Interviewer: This site on a Vibrio maltodextrin glucosidase sets an acidic loop beside strands that mix hydrophobic and charged side chains. How does an antibody satisfy both?

The target sequence is: MPFLFHPQSEDGLSFDGTHLTVTLHIEPIQDISKVVLRHEPDNEQFFVEMSQLEDKGRLQTWQARFPINQDRDVTHYVFKVQTTTAQYWLDARGVTNRIPPKEYHFKFNAEHRPADWVQSQVFYQSS

The starting Fv, heavy chain (HC) and light chain (LC), is: VH: EVQLVESGGSVVQPGRALRLSCAASGITFSDYGMYWVRQAPGKGLEWLGYIKKKSGKAYYADSVKGRFTISRDNSKNTLYLQMNSLRIEDTAVYYCAKRAEYDGDVLYGMDVWGQGTTVTVSS VL: QSVLTQPRSVSGSPGQSVTISCTGTSSFTLKYELISWYQQHPGKAPKFMIYDSDSRASGVPDRFSGSKSGNTASLIISGLQAEDEADYYCSSFPRPYVLVFGGGTQLTVL

A model of the two together, with the target as the first chain:
Amino acid sequence: MPFLFHPQSEDGLSFDGTHLTVTLHIEPIQDISKVVLRHEPDNEQFFVEMSQLEDKGRLQTWQARFPINQDRDVTHYVFKVQTTTAQYWLDARGVTNRIPPKEYHFKFNAEHRPADWVQSQVFYQSS
Amino acid sequence: EVQLVESGGSVVQPGRALRLSCAASGITFSDYGMYWVRQAPGKGLEWLGYIKKKSGKAYYADSVKGRFTISRDNSKNTLYLQMNSLRIEDTAVYYCAKRAEYDGDVLYGMDVWGQGTTVTVSS
Amino acid sequence: QSVLTQPRSVSGSPGQSVTISCTGTSSFTLKYELISWYQQHPGKAPKFMIYDSDSRASGVPDRFSGSKSGNTASLIISGLQAEDEADYYCSSFPRPYVLVFGGGTQLTVL
Repeated sequence: MPFLFHPQSEDGLSFDGTHLTVTLHIEPIQDISKVVLRHEPDNEQFFVEMSQLEDKGRLQTWQARFPINQDRDVTHYVFKVQTTTAQYWLDARGVTNRIPPKEYHFKFNAEHRPADWVQSQVFYQSS
Repeated sequence: EVQLVESGGSVVQPGRALRLSCAASGITFSDYGMYWVRQAPGKGLEWLGYIKKKSGKAYYADSVKGRFTISRDNSKNTLYLQMNSLRIEDTAVYYCAKRAEYDGDVLYGMDVWGQGTTVTVSS
Repeated sequence: QSVLTQPRSVSGSPGQSVTISCTGTSSFTLKYELISWYQQHPGKAPKFMIYDSDSRASGVPDRFSGSKSGNTASLIISGLQAEDEADYYCSSFPRPYVLVFGGGTQLTVL
């Protein structure tokens, strides 16, 4: 299994109010044909092609940016790395060669971020 | 063999309503999201909406939001488009299409299309 | 206007190659998008040709291929045949569950 890593801190996950930007670090694999992010704003899947950033470290850095649903749904997402001979998935448990069940997807909630949640909580508590 | 067959297209006056049907065969209909797409005479393809699989929520193009309603009856393998307050610019061939899936992966595409049903709105 | 721009028409001779482009905007770049391509003959429903920018749909001849670089996706038809004369549409998802088609390209085989 190759090493795949998604930082869920600000180094690997950022949101600008309409779009989520995510980062995936991959050990150098020579036969990568495509790297995609699969996201599920509900119970339906969407794919986003990831783009490799200029690599200045021991790991390749891949990034995707995509719009998310802002109607209070939790965004679920996983990563797929396709090689010429195999495919690998990354979910919250780690790397697998099977399509990840939704229970183990990474999760993002635009309305429940630490800073925004605190501000929104004060506003809504007055009602 | 997967087949989609639209029906219900006719000539109607502006302001009237019309319901289109799309009968699916050769698949477990409830397992797939479905699309409505139209094409005005001499024009390109226009996406109208999408309905999610199972008991699915529907999503609409801004041009028809509030006037058109997409629904499905999974027990009858049938997709519906309810069109209210029809306008002359709604004149088109209306297609239904199935969202593509491969080996559990949902694809960005419509792999099976009906042959279309024609709606003409004229006074 | 669509956020996906295609040339209105392209032409080629039998046996040659043609490329049909699909370009995003500055606010909707195709860099992160997966693009689909459809073929439509007159009076017929569209046919699914390319998905995921570069993968052929089932039953599509290998003379059809797709690619994407930066803000431009391309449908490439090699070994052009008379039956390839049709309209071609690209599509993508600018938001979840919202689909857009390009304006279409009429291919003429001379």

Designer: Numbering runs sequentially along each chain, and residues without HC or LC belong to the target. Initially, the HC and LC CDR3 surround the loop at Asp42 and Glu44, while LC CDR1 follows the strand through Glu49. All structures and outcomes here are computed, with no experimental confirmation.

Interviewer: What does the first step, HC D103S + LC Y97W, do?

Designer: Predicted affinity rises, making this the working design. LC Tyr97 lies against Pro41, Glu44 and Phe46 and hydrogen-bonds to Asp42. Tryptophan trades that bond for one to the Pro41 backbone and also reaches Gln45. HC residue 103 loses only a faint touch on Ile99. The broader ring may cover the loop better, but the swaps aren't separated.

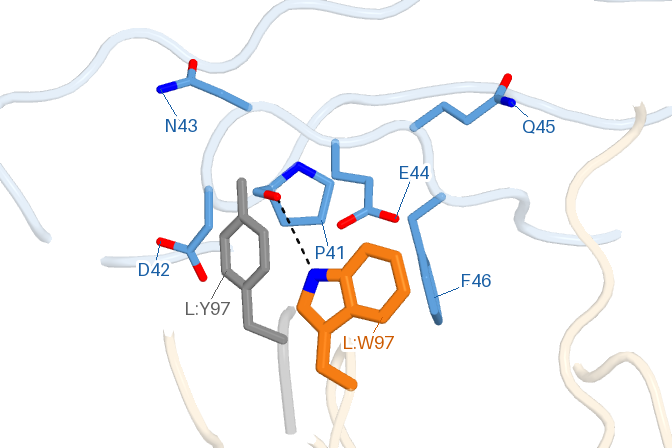
LC Y97W near Pro41, Glu44 and Phe46, with the old side chain gray, the new one orange and target residues blue. Throughout, dashed lines are the polar contacts of just the one model drawn; the text follows the consensus of the predictions, so the two can differ.

Interviewer: And HC K52R, in CDR2?

Designer: Predicted affinity holds level, so lysine stays. Both form a salt bridge with Glu44 and bond to the Asp42 backbone. Arginine adds a backbone bond at Asn43, to no evident benefit.

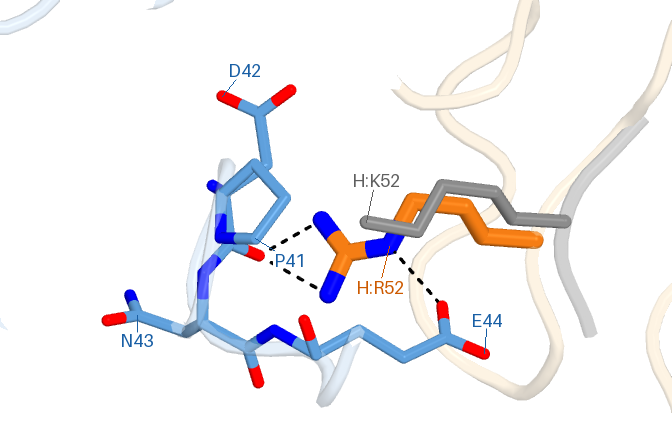
HC K52R beside Asp42, Asn43 and Glu44.

Interviewer: What about LC L34F, in CDR1?

Designer: It is predicted to bind more tightly, and it's kept. Leucine rests on Phe47 and Glu49, whereas phenylalanine spans Lys34, Val36, Val48 and Glu49. The ring probably buries more nonpolar surface across these strands.

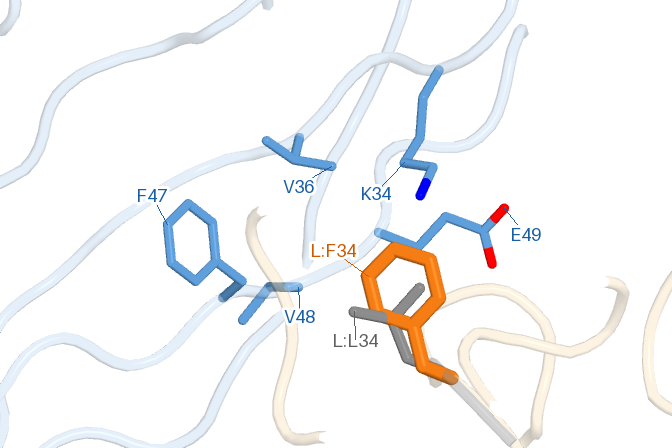
LC L34F with Lys34, Val36, Val48 and Glu49.

Interviewer: Then LC F34D?

Designer: Predicted affinity falls sharply, so phenylalanine remains. There is no reliable pose to inspect, but aspartate removes the ring and would put a negative charge near the valines and Glu49, a likely mismatch.

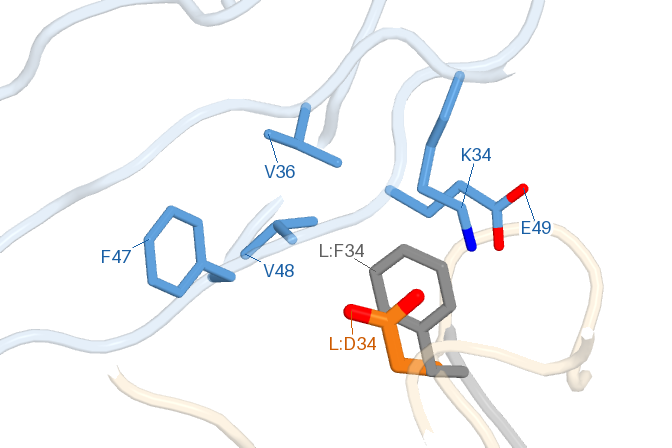
LC F34D with Val36, Val48 and Glu49.

Interviewer: How does LC Y32N fare?

Designer: Predicted binding is about the same, and tyrosine stays. Its ring lies along Ser51, Gln63, Ala64 and Arg65. Asparagine keeps the Ala64 contact and bonds to the backbone at Glu49, Gln63 and Arg65, perhaps offsetting the lost surface.

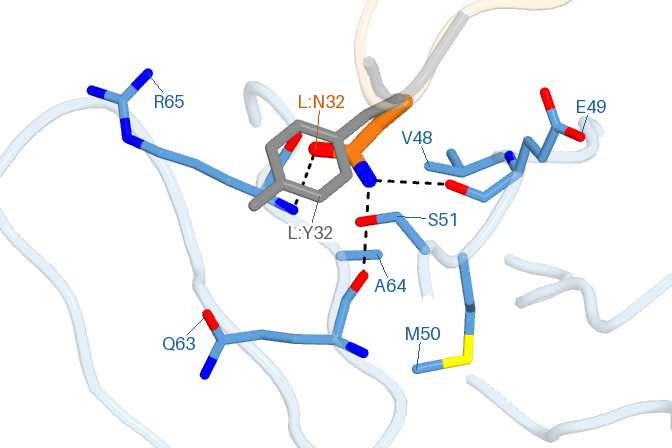
LC Y32N near Glu49, Gln63, Ala64 and Arg65.

Interviewer: Next is HC Y59M + HC D105F.

Designer: The pair is predicted to bind far more weakly and is dropped. Methionine cannot replace the hydroxyl bond from HC Tyr59 to Asp42, nor phenylalanine the salt bridge from HC Asp105 to Lys80. With the pose uncertain, neither swap can be singled out.

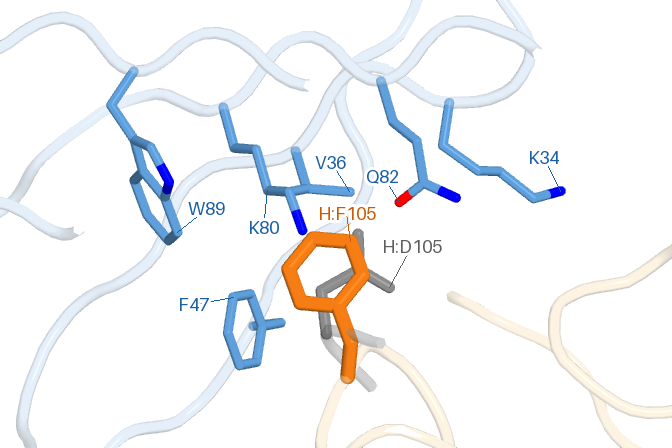
HC D105F with Phe47 and Lys80.

Interviewer: What happens with LC P96M, in CDR3?

Designer: Predicted affinity falls steeply, so proline stays. It nestles against Pro41 and Phe46, while the methionine variant has no convincing placement. Proline's rigid ring may hold this antibody loop in shape.

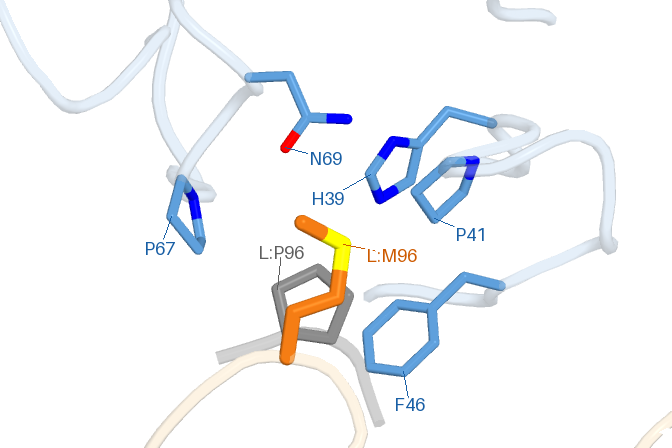
LC P96M near Pro41 and Phe46.

Interviewer: And HC Y59L + LC K31T?

Designer: This variant is predicted to bind more weakly and is set aside. Leucine gives up the HC Tyr59 bond to Asp42, and threonine only grazes Ser51, where LC Lys31 makes fuller contact. Either loss could matter.

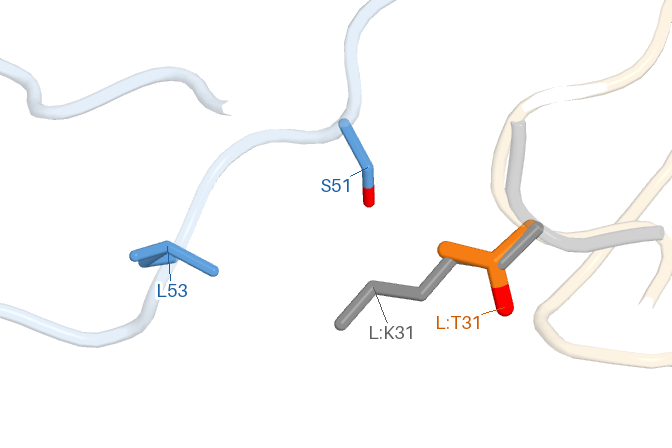
LC K31T beside Ser51 and Leu53.

Interviewer: How does HC K52R do on the present working design?

Designer: Again predicted affinity is essentially unchanged, and lysine remains. Arginine reproduces the Glu44 salt bridge and the Asp42 backbone bond, so the two look interchangeable.

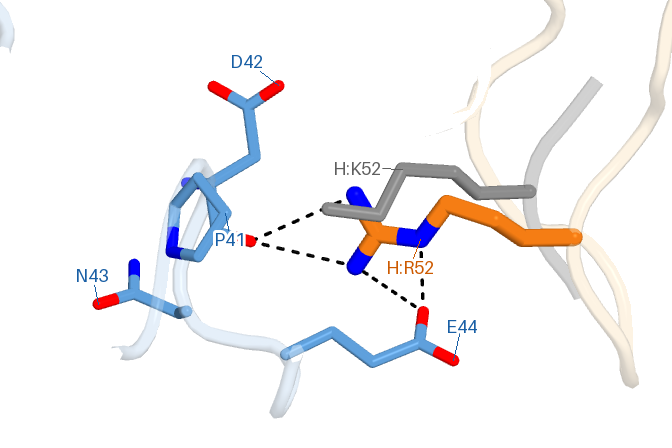
HC K52R with Asp42 and Glu44.

Interviewer: What of HC G33S + LC S53N?

Designer: Predicted affinity rises, and both carry forward. HC Ser33, in CDR1, brushes Glu44, which glycine does not steadily reach. In LC CDR2, asparagine turns serine's marginal contact with Glu49 into a hydrogen bond. Neutral donors plausibly suit these carboxylates, though neither swap is isolated. The gain comes despite HC Asp105 losing its bridge to Lys80.

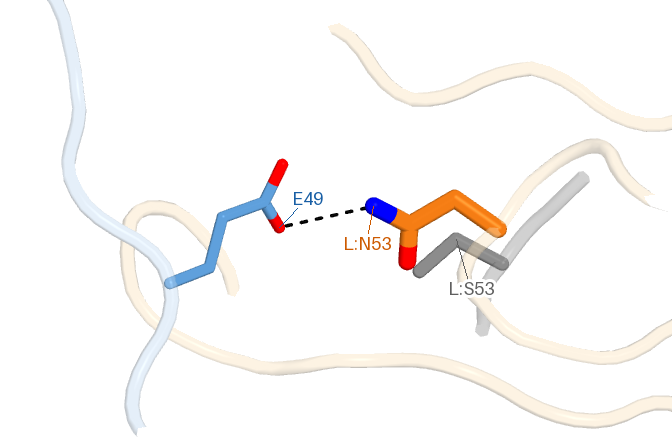
LC S53N beside Glu49.

Interviewer: And HC K52L?

Designer: The design is predicted to bind more tightly, so leucine is adopted. Lysine's salt bridge and backbone bond disappear, and leucine lies against Asp42 and Glu44. Nearby, HC Tyr59 settles against Asp42 and LC Trp97 bonds to it. With HC Arg99 available to pair with Glu44, compact packing may be worth more here than another charge that is costly to strip of water.

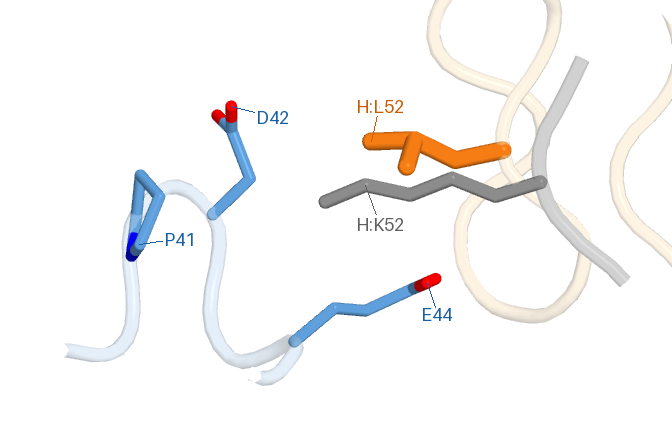
HC K52L with Pro41, Asp42 and Glu44.

Interviewer: What about HC G104E + HC Y108L, both in CDR3?

Designer: Predicted affinity rises, and the pair joins the working design. HC Glu104 keeps glycine's backbone bond to Lys80. HC Leu108 still covers Phe46 and Phe47 but loses tyrosine's bond to the Phe47 backbone. Those contacts don't explain the gain. New bonds from HC Ser33 and HC Tyr50 to Glu44, and from HC Arg99 to the Gln45 backbone, suggest a better seating overall.

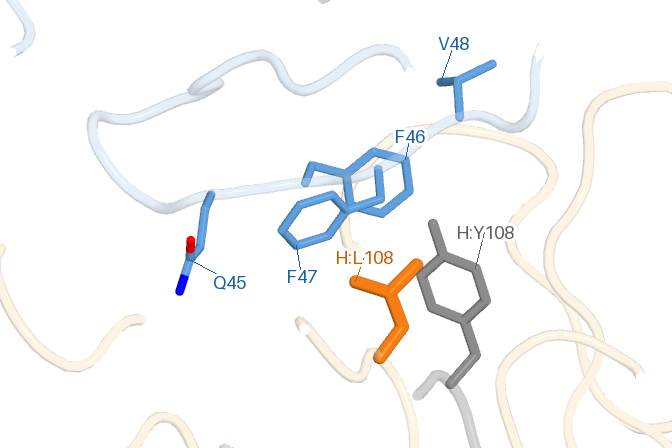
HC Y108L with Phe46 and Phe47.

Interviewer: Then HC D105Q + LC S55D?

Designer: Predicted binding hardly moves, so neither is kept. HC Gln105 skims Lys80, where aspartate now has no lasting contact. LC Asp55 turns serine's light touch on Lys34 into a salt bridge, but HC Tyr50 loses its Glu44 bond. These changes may cancel.

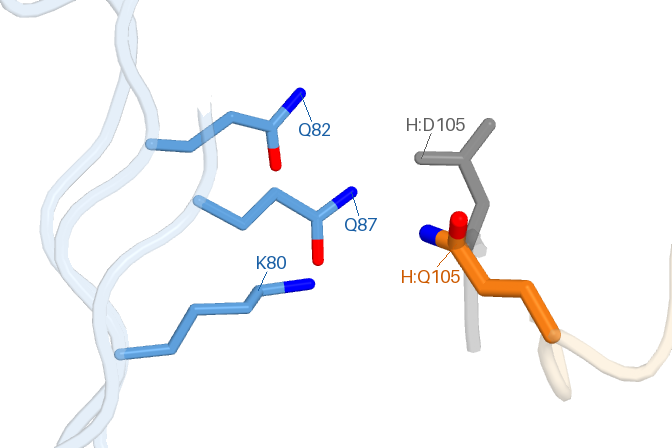
HC D105Q near Lys80, Gln82 and Gln87.

Interviewer: How about LC E33D + LC F34P?

Designer: Predicted affinity falls by a wide margin, leaving the working design as it is. LC Glu33 scarcely meets Glu49, while LC Phe34 covers a patch from Val36 to Glu49. Proline would remove that cover and constrain the backbone. That makes it the likelier cause, but the swaps come together and yield no trustworthy pose.

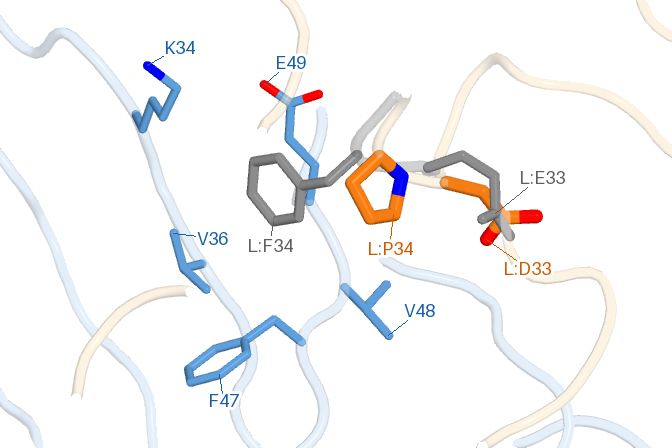
LC E33D + LC F34P laid onto the earlier design's pose, near Val36, Phe47 and Glu49.

Interviewer: And LC K31L + LC P96Q?

Designer: The pair is predicted to bind more weakly and isn't retained. Leucine preserves lysine's contact with Ser51. LC Pro96 now touches Pro41 and Asn69, whereas glutamine reaches His39, Pro41, Phe46 and Pro67, bonding to the Pro67 backbone. Wider contact doesn't rescue the pair. Lost rigidity would fit the methionine result too, though the other swap may contribute.

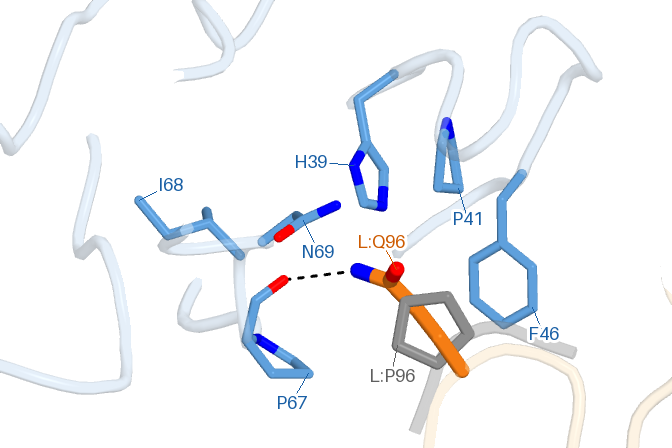
LC P96Q with His39, Pro41, Phe46 and Pro67.

Interviewer: What does HC D105I do?

Designer: Predicted affinity stays about level, and aspartate remains. It has no stable partner, and isoleucine merely brushes Phe47 and Lys80, so this position seems to contribute little now.

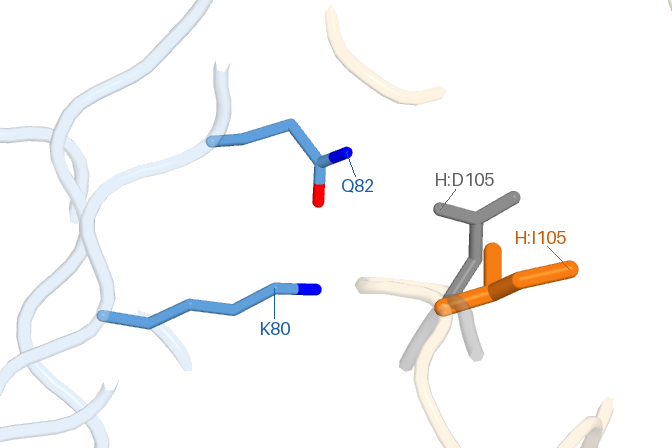
HC D105I near Lys80 and Gln82.

Interviewer: Which design comes out best?

Designer: The one carrying HC G33S + K52L + D103S + G104E + Y108L and LC L34F + S53N + Y97W. It is predicted to bind far more tightly than the start, with a confidently modelled interface.

Its sequence is: VH: EVQLVESGGSVVQPGRALRLSCAASGITFSDYSMYWVRQAPGKGLEWLGYILKKSGKAYYADSVKGRFTISRDNSKNTLYLQMNSLRIEDTAVYYCAKRAEYSEDVLLGMDVWGQGTTVTVSS VL: QSVLTQPRSVSGSPGQSVTISCTGTSSFTLKYEFISWYQQHPGKAPKFMIYDNDSRASGVPDRFSGSKSGNTASLIISGLQAEDEADYYCSSFPRPWVLVFGGGTQLTVL

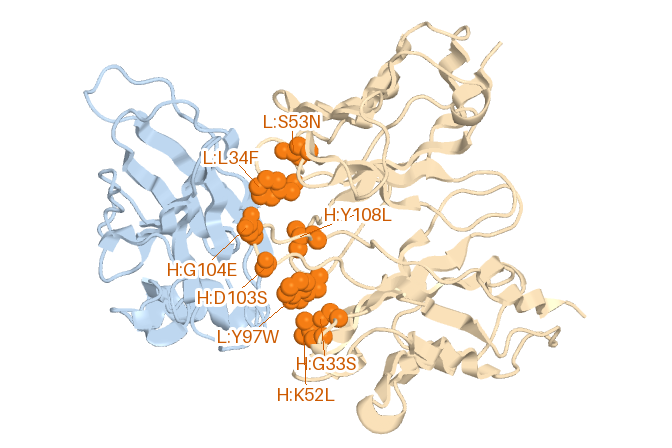
The final complex, with the target pale blue, the binder pale orange and side chains that differ from the start as orange spheres.

Interviewer: So what does this target want from a binder?

Designer: At the acidic loop, the predictions favor hydrogen-bond donors and selected positive charges: HC Ser33, Tyr50 and Arg99 for Glu44, and HC Lys57 and Tyr59 for Asp42. At HC position 52, leucine is preferred to a further charge.

They also favor nonpolar cover: LC Phe34 across Val36, Phe47 and Val48, LC Trp97 and a rigid LC Pro96 at Pro41, and HC Leu108 on Phe46 and Phe47. Glu49 takes polar partners in LC Asn53 and Lys68. The clearest support is for HC Leu52, LC Phe34 and LC Pro96, each compared through a single swap.

The predictions argue against aspartate at LC position 34 and against replacing LC Pro96. On evidence from paired swaps only, they also discourage proline at LC position 34 and the loss of HC Tyr59. An added salt bridge or a wider spread of contacts does not by itself ensure tighter predicted binding.